Student: What surface does this nanobody cover on its target, a TnsA endonuclease N-terminal domain-containing protein from Eubacteriales?

The target sequence: MEKANLKAREYRFFSQKNQKMICLHSEQALAYARYLEDRLWVAAYEACVPLELTDQIDPWGIRPLYFKTAWVSDFHLVYTDGKQAVRELVRLEDLKKQAIIERLELSRRYWMGVAFSHPVEWKVEVVDYKKSL

The starting nanobody: QVQLQESGGGLVQAGGSLRLSCAASGSTSSIFLMGWYRQAPGKQRELVAVIRSDGTDYADSVKGRFTISRDNAKNTVYLQMDSLRPEDTAVYYCNAISRDGRLRIYWGQGTQVTVSS

A model of the two together, with the target as the first chain:
């Protein structure tokens, strides 16, 4: 989960499943997109999914500035059986950072609120895509 | 810009049958998946059946009893519900997923199905 309009290195990628060029902002996101393209059970996906925050999200334990920040979730997936998922990518080293923990919890609260009327599975994917030697 | 209109709900005795219909209108050319969900009071909405150009899938609880089908000429999806049980009582929602610039997810208004014992 990242800020919208994050200035980062841009990776352009043609998605066969989505029939369009997509822009990704990390090697981890690029690697995950390639993984999704090869999964037979993934019908479609969207990267950099904007969150539409509302006052109904419980603010407890999350810094107030985060509710005034434009965020994107990393991936929204549609499976071939029609089920849907959200995946937030995080590096293992970042899991101890309070700022990252609060972003992930904000995402979880948002998507769990959505899931009541729009069933979606929310999960953190711990990624460390250093190139193998 | 897709509108979904469900019909065919009602009251039926256990063991009976109903056929739900969902007509899609508007910008329908980008729809790649349609399906049915249901929601009982106070419960999370759950997937029942889905139809794609290359196949169908069902929740385990309805396999062998429910059949999803599509009339491409009418942009209409059907759910044939046989051997109905009281546990099938819910509001049934039509769902469509499109790739029109982004993934877009559309819902109908729902149709009530009530199965009496």
């Amino acid at each position: 989960m990242e800020k919208a309009n994050l200035k980062a290195r841009e990776y352009r990628f043609f998605s066969q499943k989505n029939q369009k060029m997509i822009c990704l902002h990390s090697e981890q996101a690029l690697a995950y997109a390639r993984y999704l393209e090869d999964r037979l059970w993934v019908a479609a996906y969207e990267a950099c999914v904007p969150l539409e925050l509302t006052d109904q999200i419980d603010p407890w334990g999350i810094r107030p500035l985060y509710f005034k920040t434009a965020w994107v979730s990393d991936f929204h997936l549609v499976y071939t059986d029609g089920k849907q998922a959200v995946r937030e990518l995080v590096r293992l080293e970042d899991l101890k950072k309070q700022a990252i923990i609060e972003r992930l919890e904000l995402s979880r609260r948002y998507w769990m609120g959505v899931a009541f009327s729009h069933p979606v599975e929310w999960k953190v994917e711990v990624v460390d895509y250093k190139k193998s030697l | 810009q897709v509108q979904l209109q469900e019909s065919g709900g009602g009251l039926v005795q256990a063991g009976g049958s109903l056929r739900l219909s969902c007509a899609a209108s508007g910008s329908t050319s980008s729809i790649f998946l349609m399906g049915w969900y249901r929601q009982a009071p106070g419960k999370q909405r759950e997937l029942v059946a889905v139809i794609r150009s290359d196949g169908t899938d069902y929740a385990d609880s309805v396999k062998g009893r429910f059949t999803i089908s599509r009339d491409n000429a009418k942009n209409t999806v059907y759910l044939q519900m046989d051997s109905l049980r009281p546990e099938d009582t819910a509001v049934y929602y039509c769902n469509a997923i499109s790739r029109d610039g982004r993934l877009r997810i559309y819902w109908g208004q729902g149709t009530q199905v009530t199965v009496s014992s």

Tutor: It covers several strands and their adjoining loops. Its CDR1 and CDR2 sit by target Ala44 and the stretch from Val78 to Gly82, CDR3 reaches Lys17, Lys20 and Glu46, and the framework lies against Ala115 through Pro119. Numbering is sequential along each chain, with no antibody scheme. Every structure and binding verdict here comes from computation, not experiment.

Student: Call the best design so far the parent. How does binder Ile97→Thr, in CDR3, compare with it?

Tutor: The mutant ranks worse. Both side chains rest against target Val78, but threonine is smaller and polar, probably a poorer partner for a hydrocarbon. Binder Arg102 also loses its packing against target Glu46.

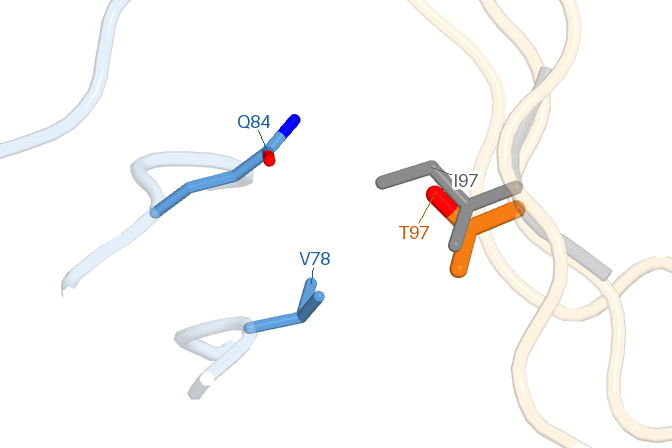
Ile97→Thr beside target Val78 and Gln84, with the old side chain gray, the new one orange and target residues blue. In every panel, a dashed line is a polar contact in that particular model; the text follows the consensus of the predictions, so the two can differ.

Student: And Asp57→Asn, in CDR2?

Tutor: The predicted effect is positive, so this becomes the parent. Either residue lies against target Asp81. Asparagine keeps the shape but drops the negative charge, which plausibly relieves repulsion between neighboring carboxylates.

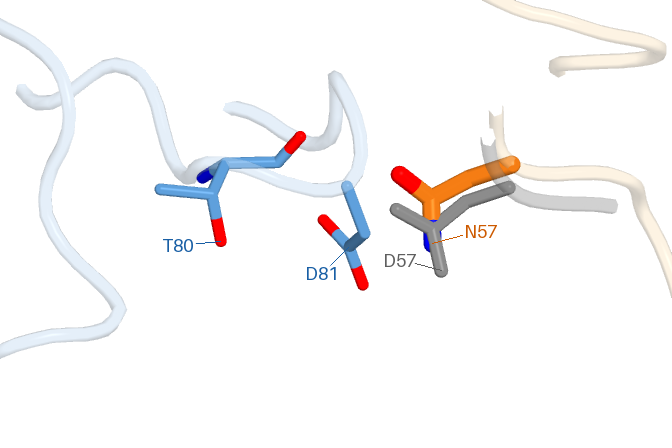
Asp57→Asn with target Thr80 and Asp81.

Student: What about Leu33→Phe, in CDR1?

Tutor: It ranks worse. In this parent, leucine only grazes target Val78, Tyr79 and Gly82, whereas phenylalanine presses against these and against Ala43 and Thr80. More contact need not mean a better fit, and the rigid ring may be too bulky here.

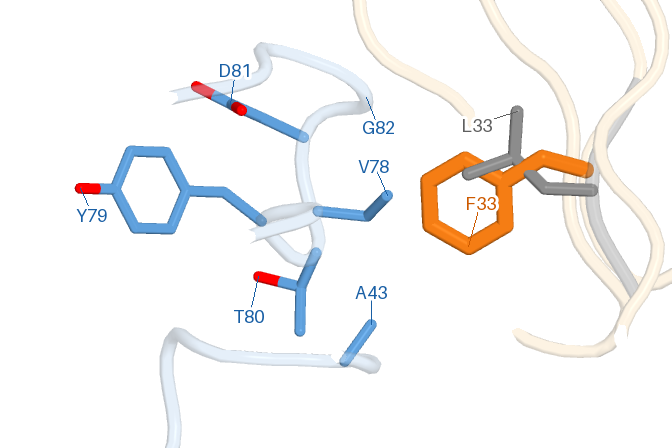
Leu33→Phe among target Ala43 and Val78 through Gly82.

Student: What does Arg102→Leu do in CDR3?

Tutor: It is predicted to destabilize the complex greatly. Arginine lies along target Glu46, forms a salt bridge with it, and hydrogen-bonds to the backbone of Ala47 and Cys48. Leucine's side chain can make none of those bonds and merely brushes Lys20 and Glu46.

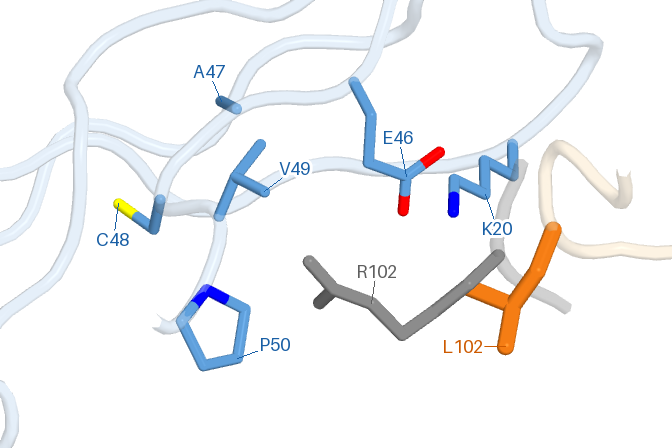
Arg102→Leu near target Lys20, Glu46, Ala47 and Cys48.

Student: How does Arg52→Ala fare in CDR2?

Tutor: It ranks far worse. Arginine leans on target Thr80 and hydrogen-bonds to its backbone, which a methyl side chain cannot do. The mutant has no reliably predicted binding arrangement, so I can only infer that this anchor is missed.

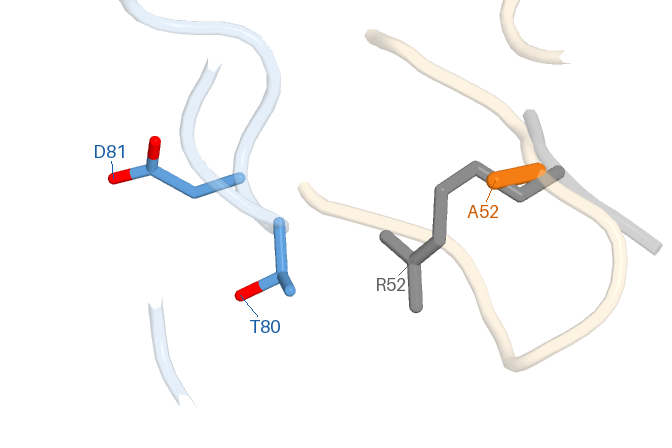
Arg52→Ala beside target Thr80 and Asp81.

Student: And Phe32→Trp, in CDR1?

Tutor: The predicted effect is strongly negative. Phenylalanine sits against target Ala44 and Val78. With tryptophan, the nanobody's placement is too uncertain to read contacts from, though the larger ring system may simply not fit.

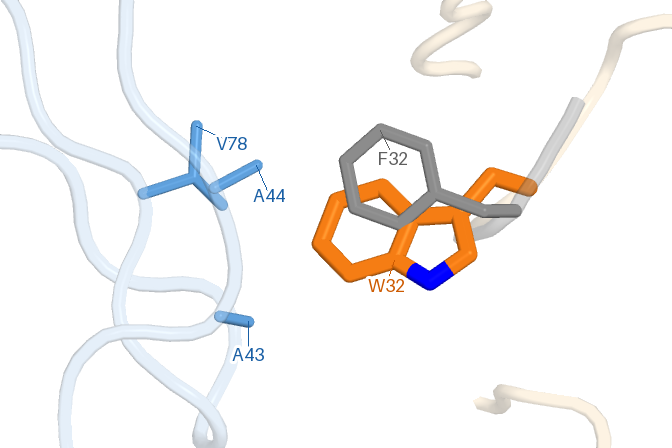
Phe32→Trp with target Ala43, Ala44 and Val78.

Student: What happens with Arg99→Leu, in CDR3?

Tutor: The ranking is about unchanged, and the parent keeps arginine. A hydrogen bond to the backbone of target Lys17 gives way to packing against Asn18. In this setting, one may roughly compensate for the other.

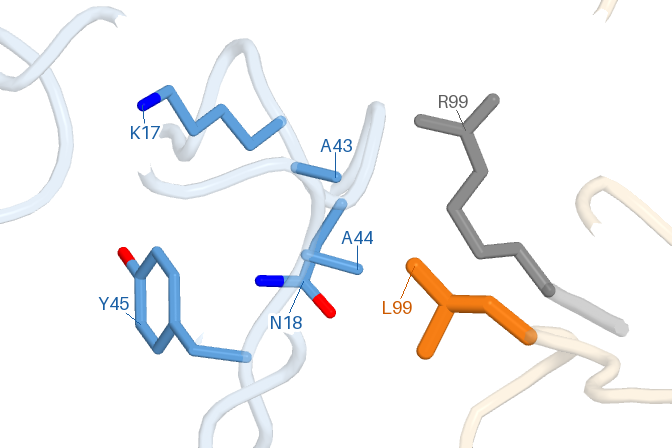
Arg99→Leu near target Lys17 and Asn18.

Student: How about Ile97→Gly?

Tutor: That mutant ranks worse. Glycine has no side chain to cover target Val78 and holds no lasting contact with the target, although binder Ile105 gains one with target Gln84. Together with threonine, this suggests that Val78 prefers a substantial hydrophobic partner.

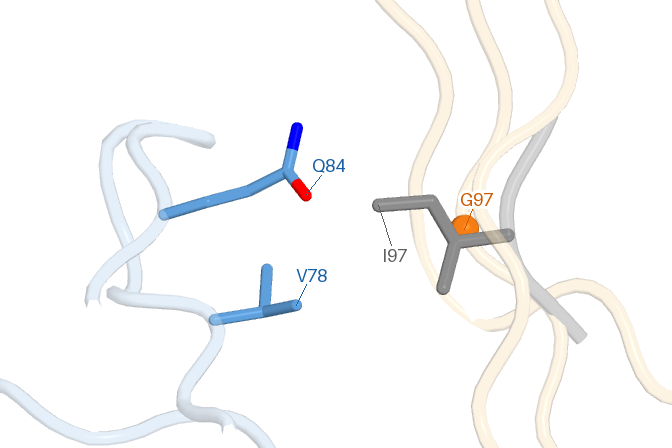
Ile97→Gly beside target Val78 and Gln84.

Student: And Arg52→His?

Tutor: It is predicted to destabilize the complex. Histidine keeps the hydrogen bond to the backbone of target Thr80 but loses the packing against that residue. Binder Leu33 and Trp107 gain contact with target Gly82 and Pro119, respectively, yet that is not enough. Arginine's length or charge seems to matter beyond the hydrogen bond.

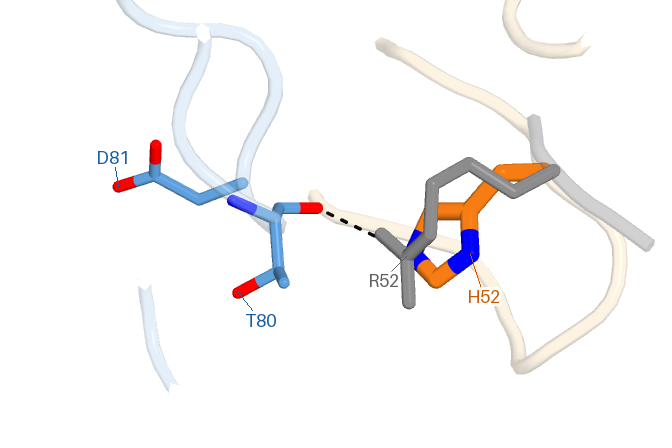
Arg52→His with target Thr80 and Asp81.

Student: What comes of Leu103→Phe, in CDR3?

Tutor: The predicted effect is negative. Leucine nestles against target Tyr45, Glu46 and Val78, with its backbone hydrogen-bonded to Glu46. Phenylalanine keeps all that and also reaches Ala44 and His76. However, the binder's framework comes away from target Phe116: Gln39 and Arg45 lose their hydrogen bonds to its backbone, and Gln44 loses its packing. The ring may tilt the whole nanobody, paying for a local gain elsewhere.

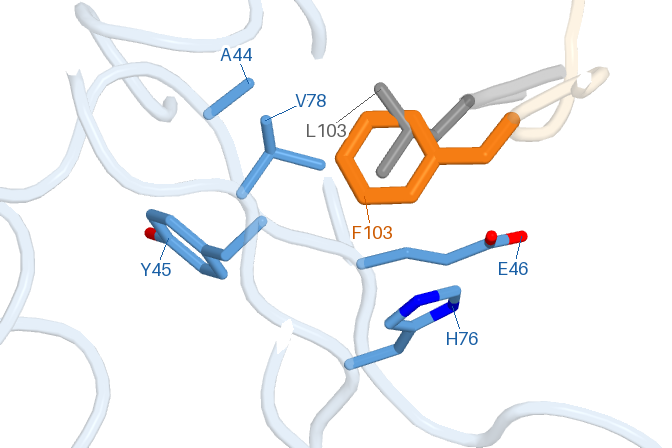
Leu103→Phe among target Ala44, Tyr45, Glu46, His76 and Val78.

Student: Where does Arg102→Thr land?

Tutor: It ranks about level with the parent, so arginine stays. The salt bridge and the bonds to the backbone of target Ala47 and Cys48 disappear, but threonine hydrogen-bonds to Glu46. Set beside leucine, this suggests that the site needs a polar partner for Glu46, which need not be charged.

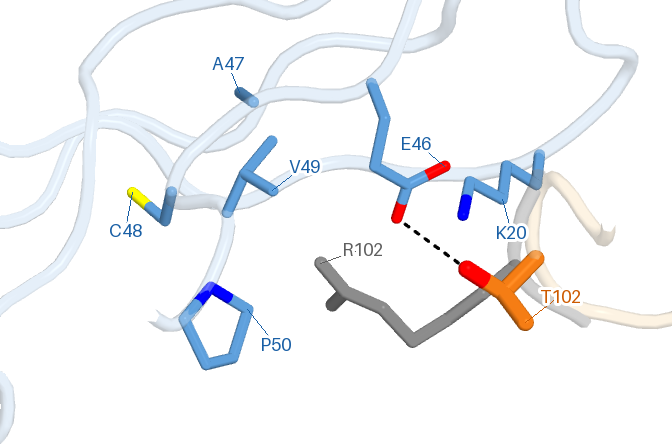
Arg102→Thr near target Glu46, Ala47 and Cys48.

Student: What about Phe32→Ile?

Tutor: It ranks far worse. Where phenylalanine covers target Ala44 and Val78, isoleucine only skims Ala44. It is hydrophobic too, but probably lacks the reach and flat face of the ring.

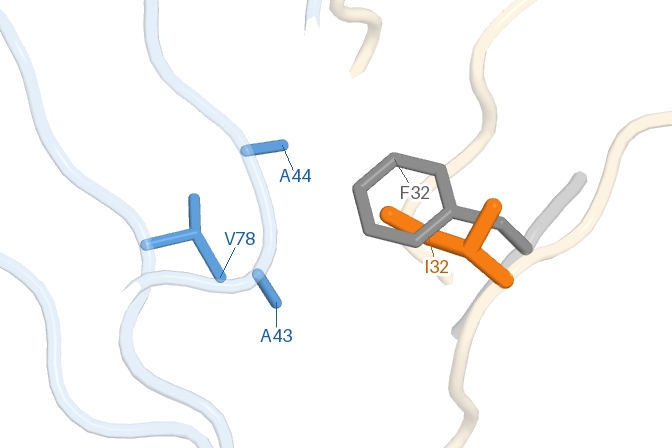
Phe32→Ile with target Ala43, Ala44 and Val78.

Student: And Leu33→Met?

Tutor: This mutation is predicted to stabilize the complex, and it joins Asn57 in the new parent. Leucine's glancing contacts give way to packing against target Val78, Thr80 and Gly82. Methionine is unbranched and flexible, so it can plausibly fill this space without the crowding that phenylalanine may cause.

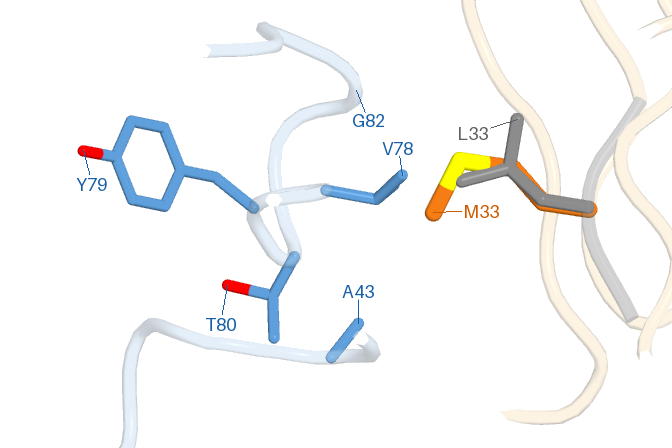
Leu33→Met among target Ala43, Val78, Tyr79, Thr80 and Gly82.

Student: On that parent, what does Phe32→Leu do?

Tutor: The predicted effect is strongly negative. Firm contact with target Ala44 dwindles to a light touch. Binder Met33 also loses target Gly82, and binder Gln44 loses its packing and hydrogen bond with target Ala115, while binder Arg99 gains a bond to the backbone of target Asn18. With larger and smaller replacements both faring badly, phenylalanine's shape appears to help seat the nanobody.

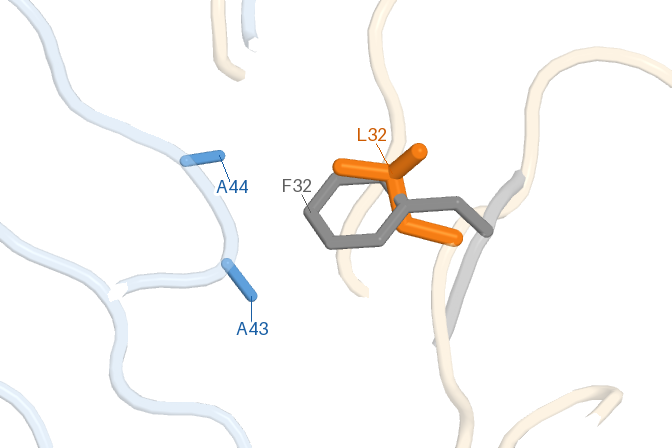
Phe32→Leu beside target Ala43 and Ala44.

Student: How does Arg102→Leu behave with Met33 present?

Tutor: It again ranks far worse, with leucine hardly reaching target Lys20 and Glu46. In this parent, arginine lies against Glu46 without a modelled salt bridge, so a broken bridge cannot be the whole explanation. A nonpolar group beside that carboxylate may be unfavorable in itself.

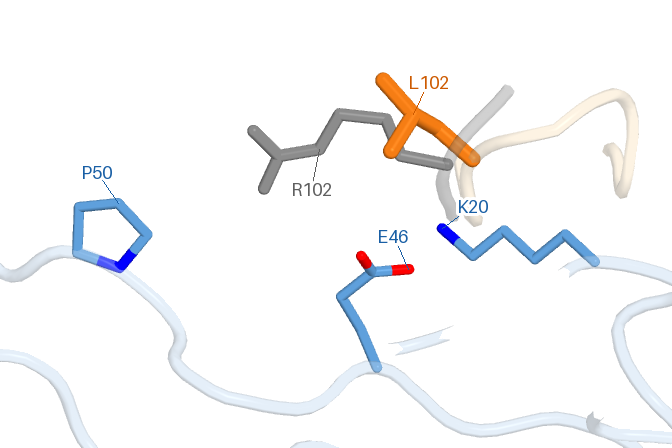
Arg102→Leu near target Lys20, Glu46 and Pro50.

Student: And Arg99→Leu on this parent?

Tutor: Here it ranks worse. Arginine now both bonds to the backbone of target Lys17 and rests against Asn18, so leucine keeps only a contact that was already there. Binder Leu103 gains target His76, but binder Gln44 loses its hold on target Ala115. These differences may explain why a mutation that is neutral on one parent is costly on another.

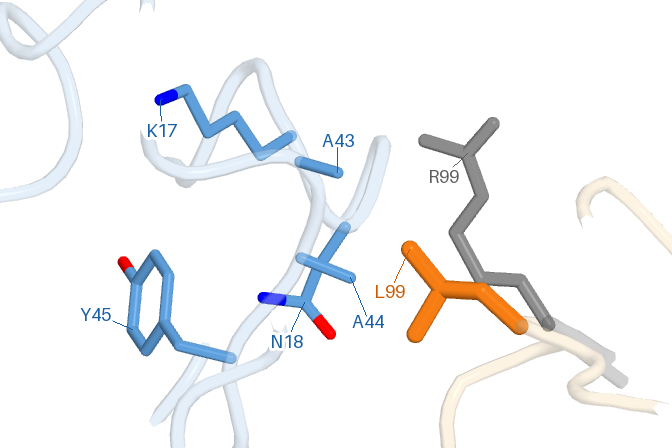
Arg99→Leu with target Lys17 and Asn18.

Student: What about Arg99→Tyr?

Tutor: It is predicted to destabilize the complex severely. Tyrosine stays against target Asn18 but gives up the bond to Lys17. Elsewhere, binder Arg52 loses its hydrogen bond to target Thr80, and binder Leu103 loses its contact with target Tyr45 and its backbone bond to Glu46. New contacts from binder Phe32 to target Val78 and from Leu103 to target His76 do not compensate. The ring probably shifts the loops off their anchors.

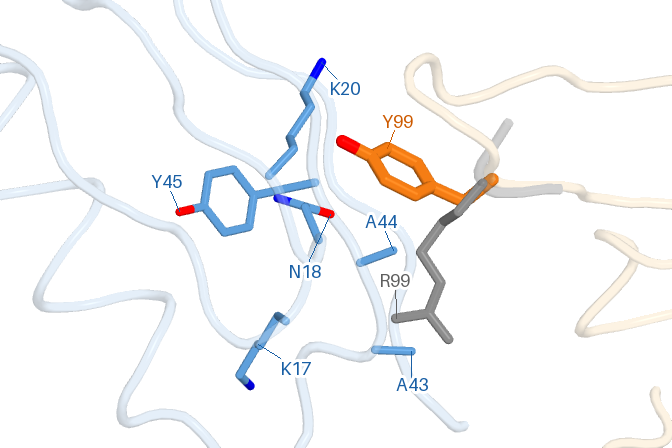
Arg99→Tyr near target Lys17, Asn18 and Lys20.

Student: Which design comes out best overall?

Tutor: The one carrying Asp57→Asn and Leu33→Met. It ranks far better than the start, and its predicted interface is moderately confident.

Its sequence: QVQLQESGGGLVQAGGSLRLSCAASGSTSSIFMMGWYRQAPGKQRELVAVIRSDGTNYADSVKGRFTISRDNAKNTVYLQMDSLRPEDTAVYYCNAISRDGRLRIYWGQGTQVTVSS

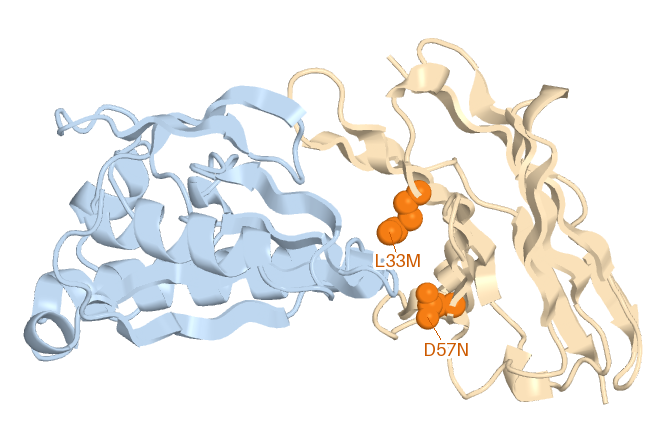
The whole final complex, with the target pale blue, the binder pale orange and the side chains that differ from the start as orange spheres.

Student: So what does this target want from a binder?

Tutor: The predictions favor closely fitted hydrophobic side chains around target Ala44 and Val78: phenylalanine at binder position 32, flexible methionine at 33, isoleucine at 97 and leucine at 103. Around these, they favor polar residues: arginine at 52 for target Thr80, neutral asparagine at 57 beside target Asp81, arginine at 99 for the backbone of target Lys17, and arginine or threonine at 102 for target Glu46. Binder Tyr37, Gln39, Gln44 and Arg45 add modelled hydrogen bonds to the target backbone at Gly82 and Ala115 through Ser117, though no mutant tests them directly.

The predictions disfavor shrinking binder positions 32, 52 or 97, a negative charge at 57, and leucine at 102. They also argue against tryptophan at 32 and the aromatic rings tried at 33, 99 and 103, where extra bulk can add contacts and still leave the complex ranking worse.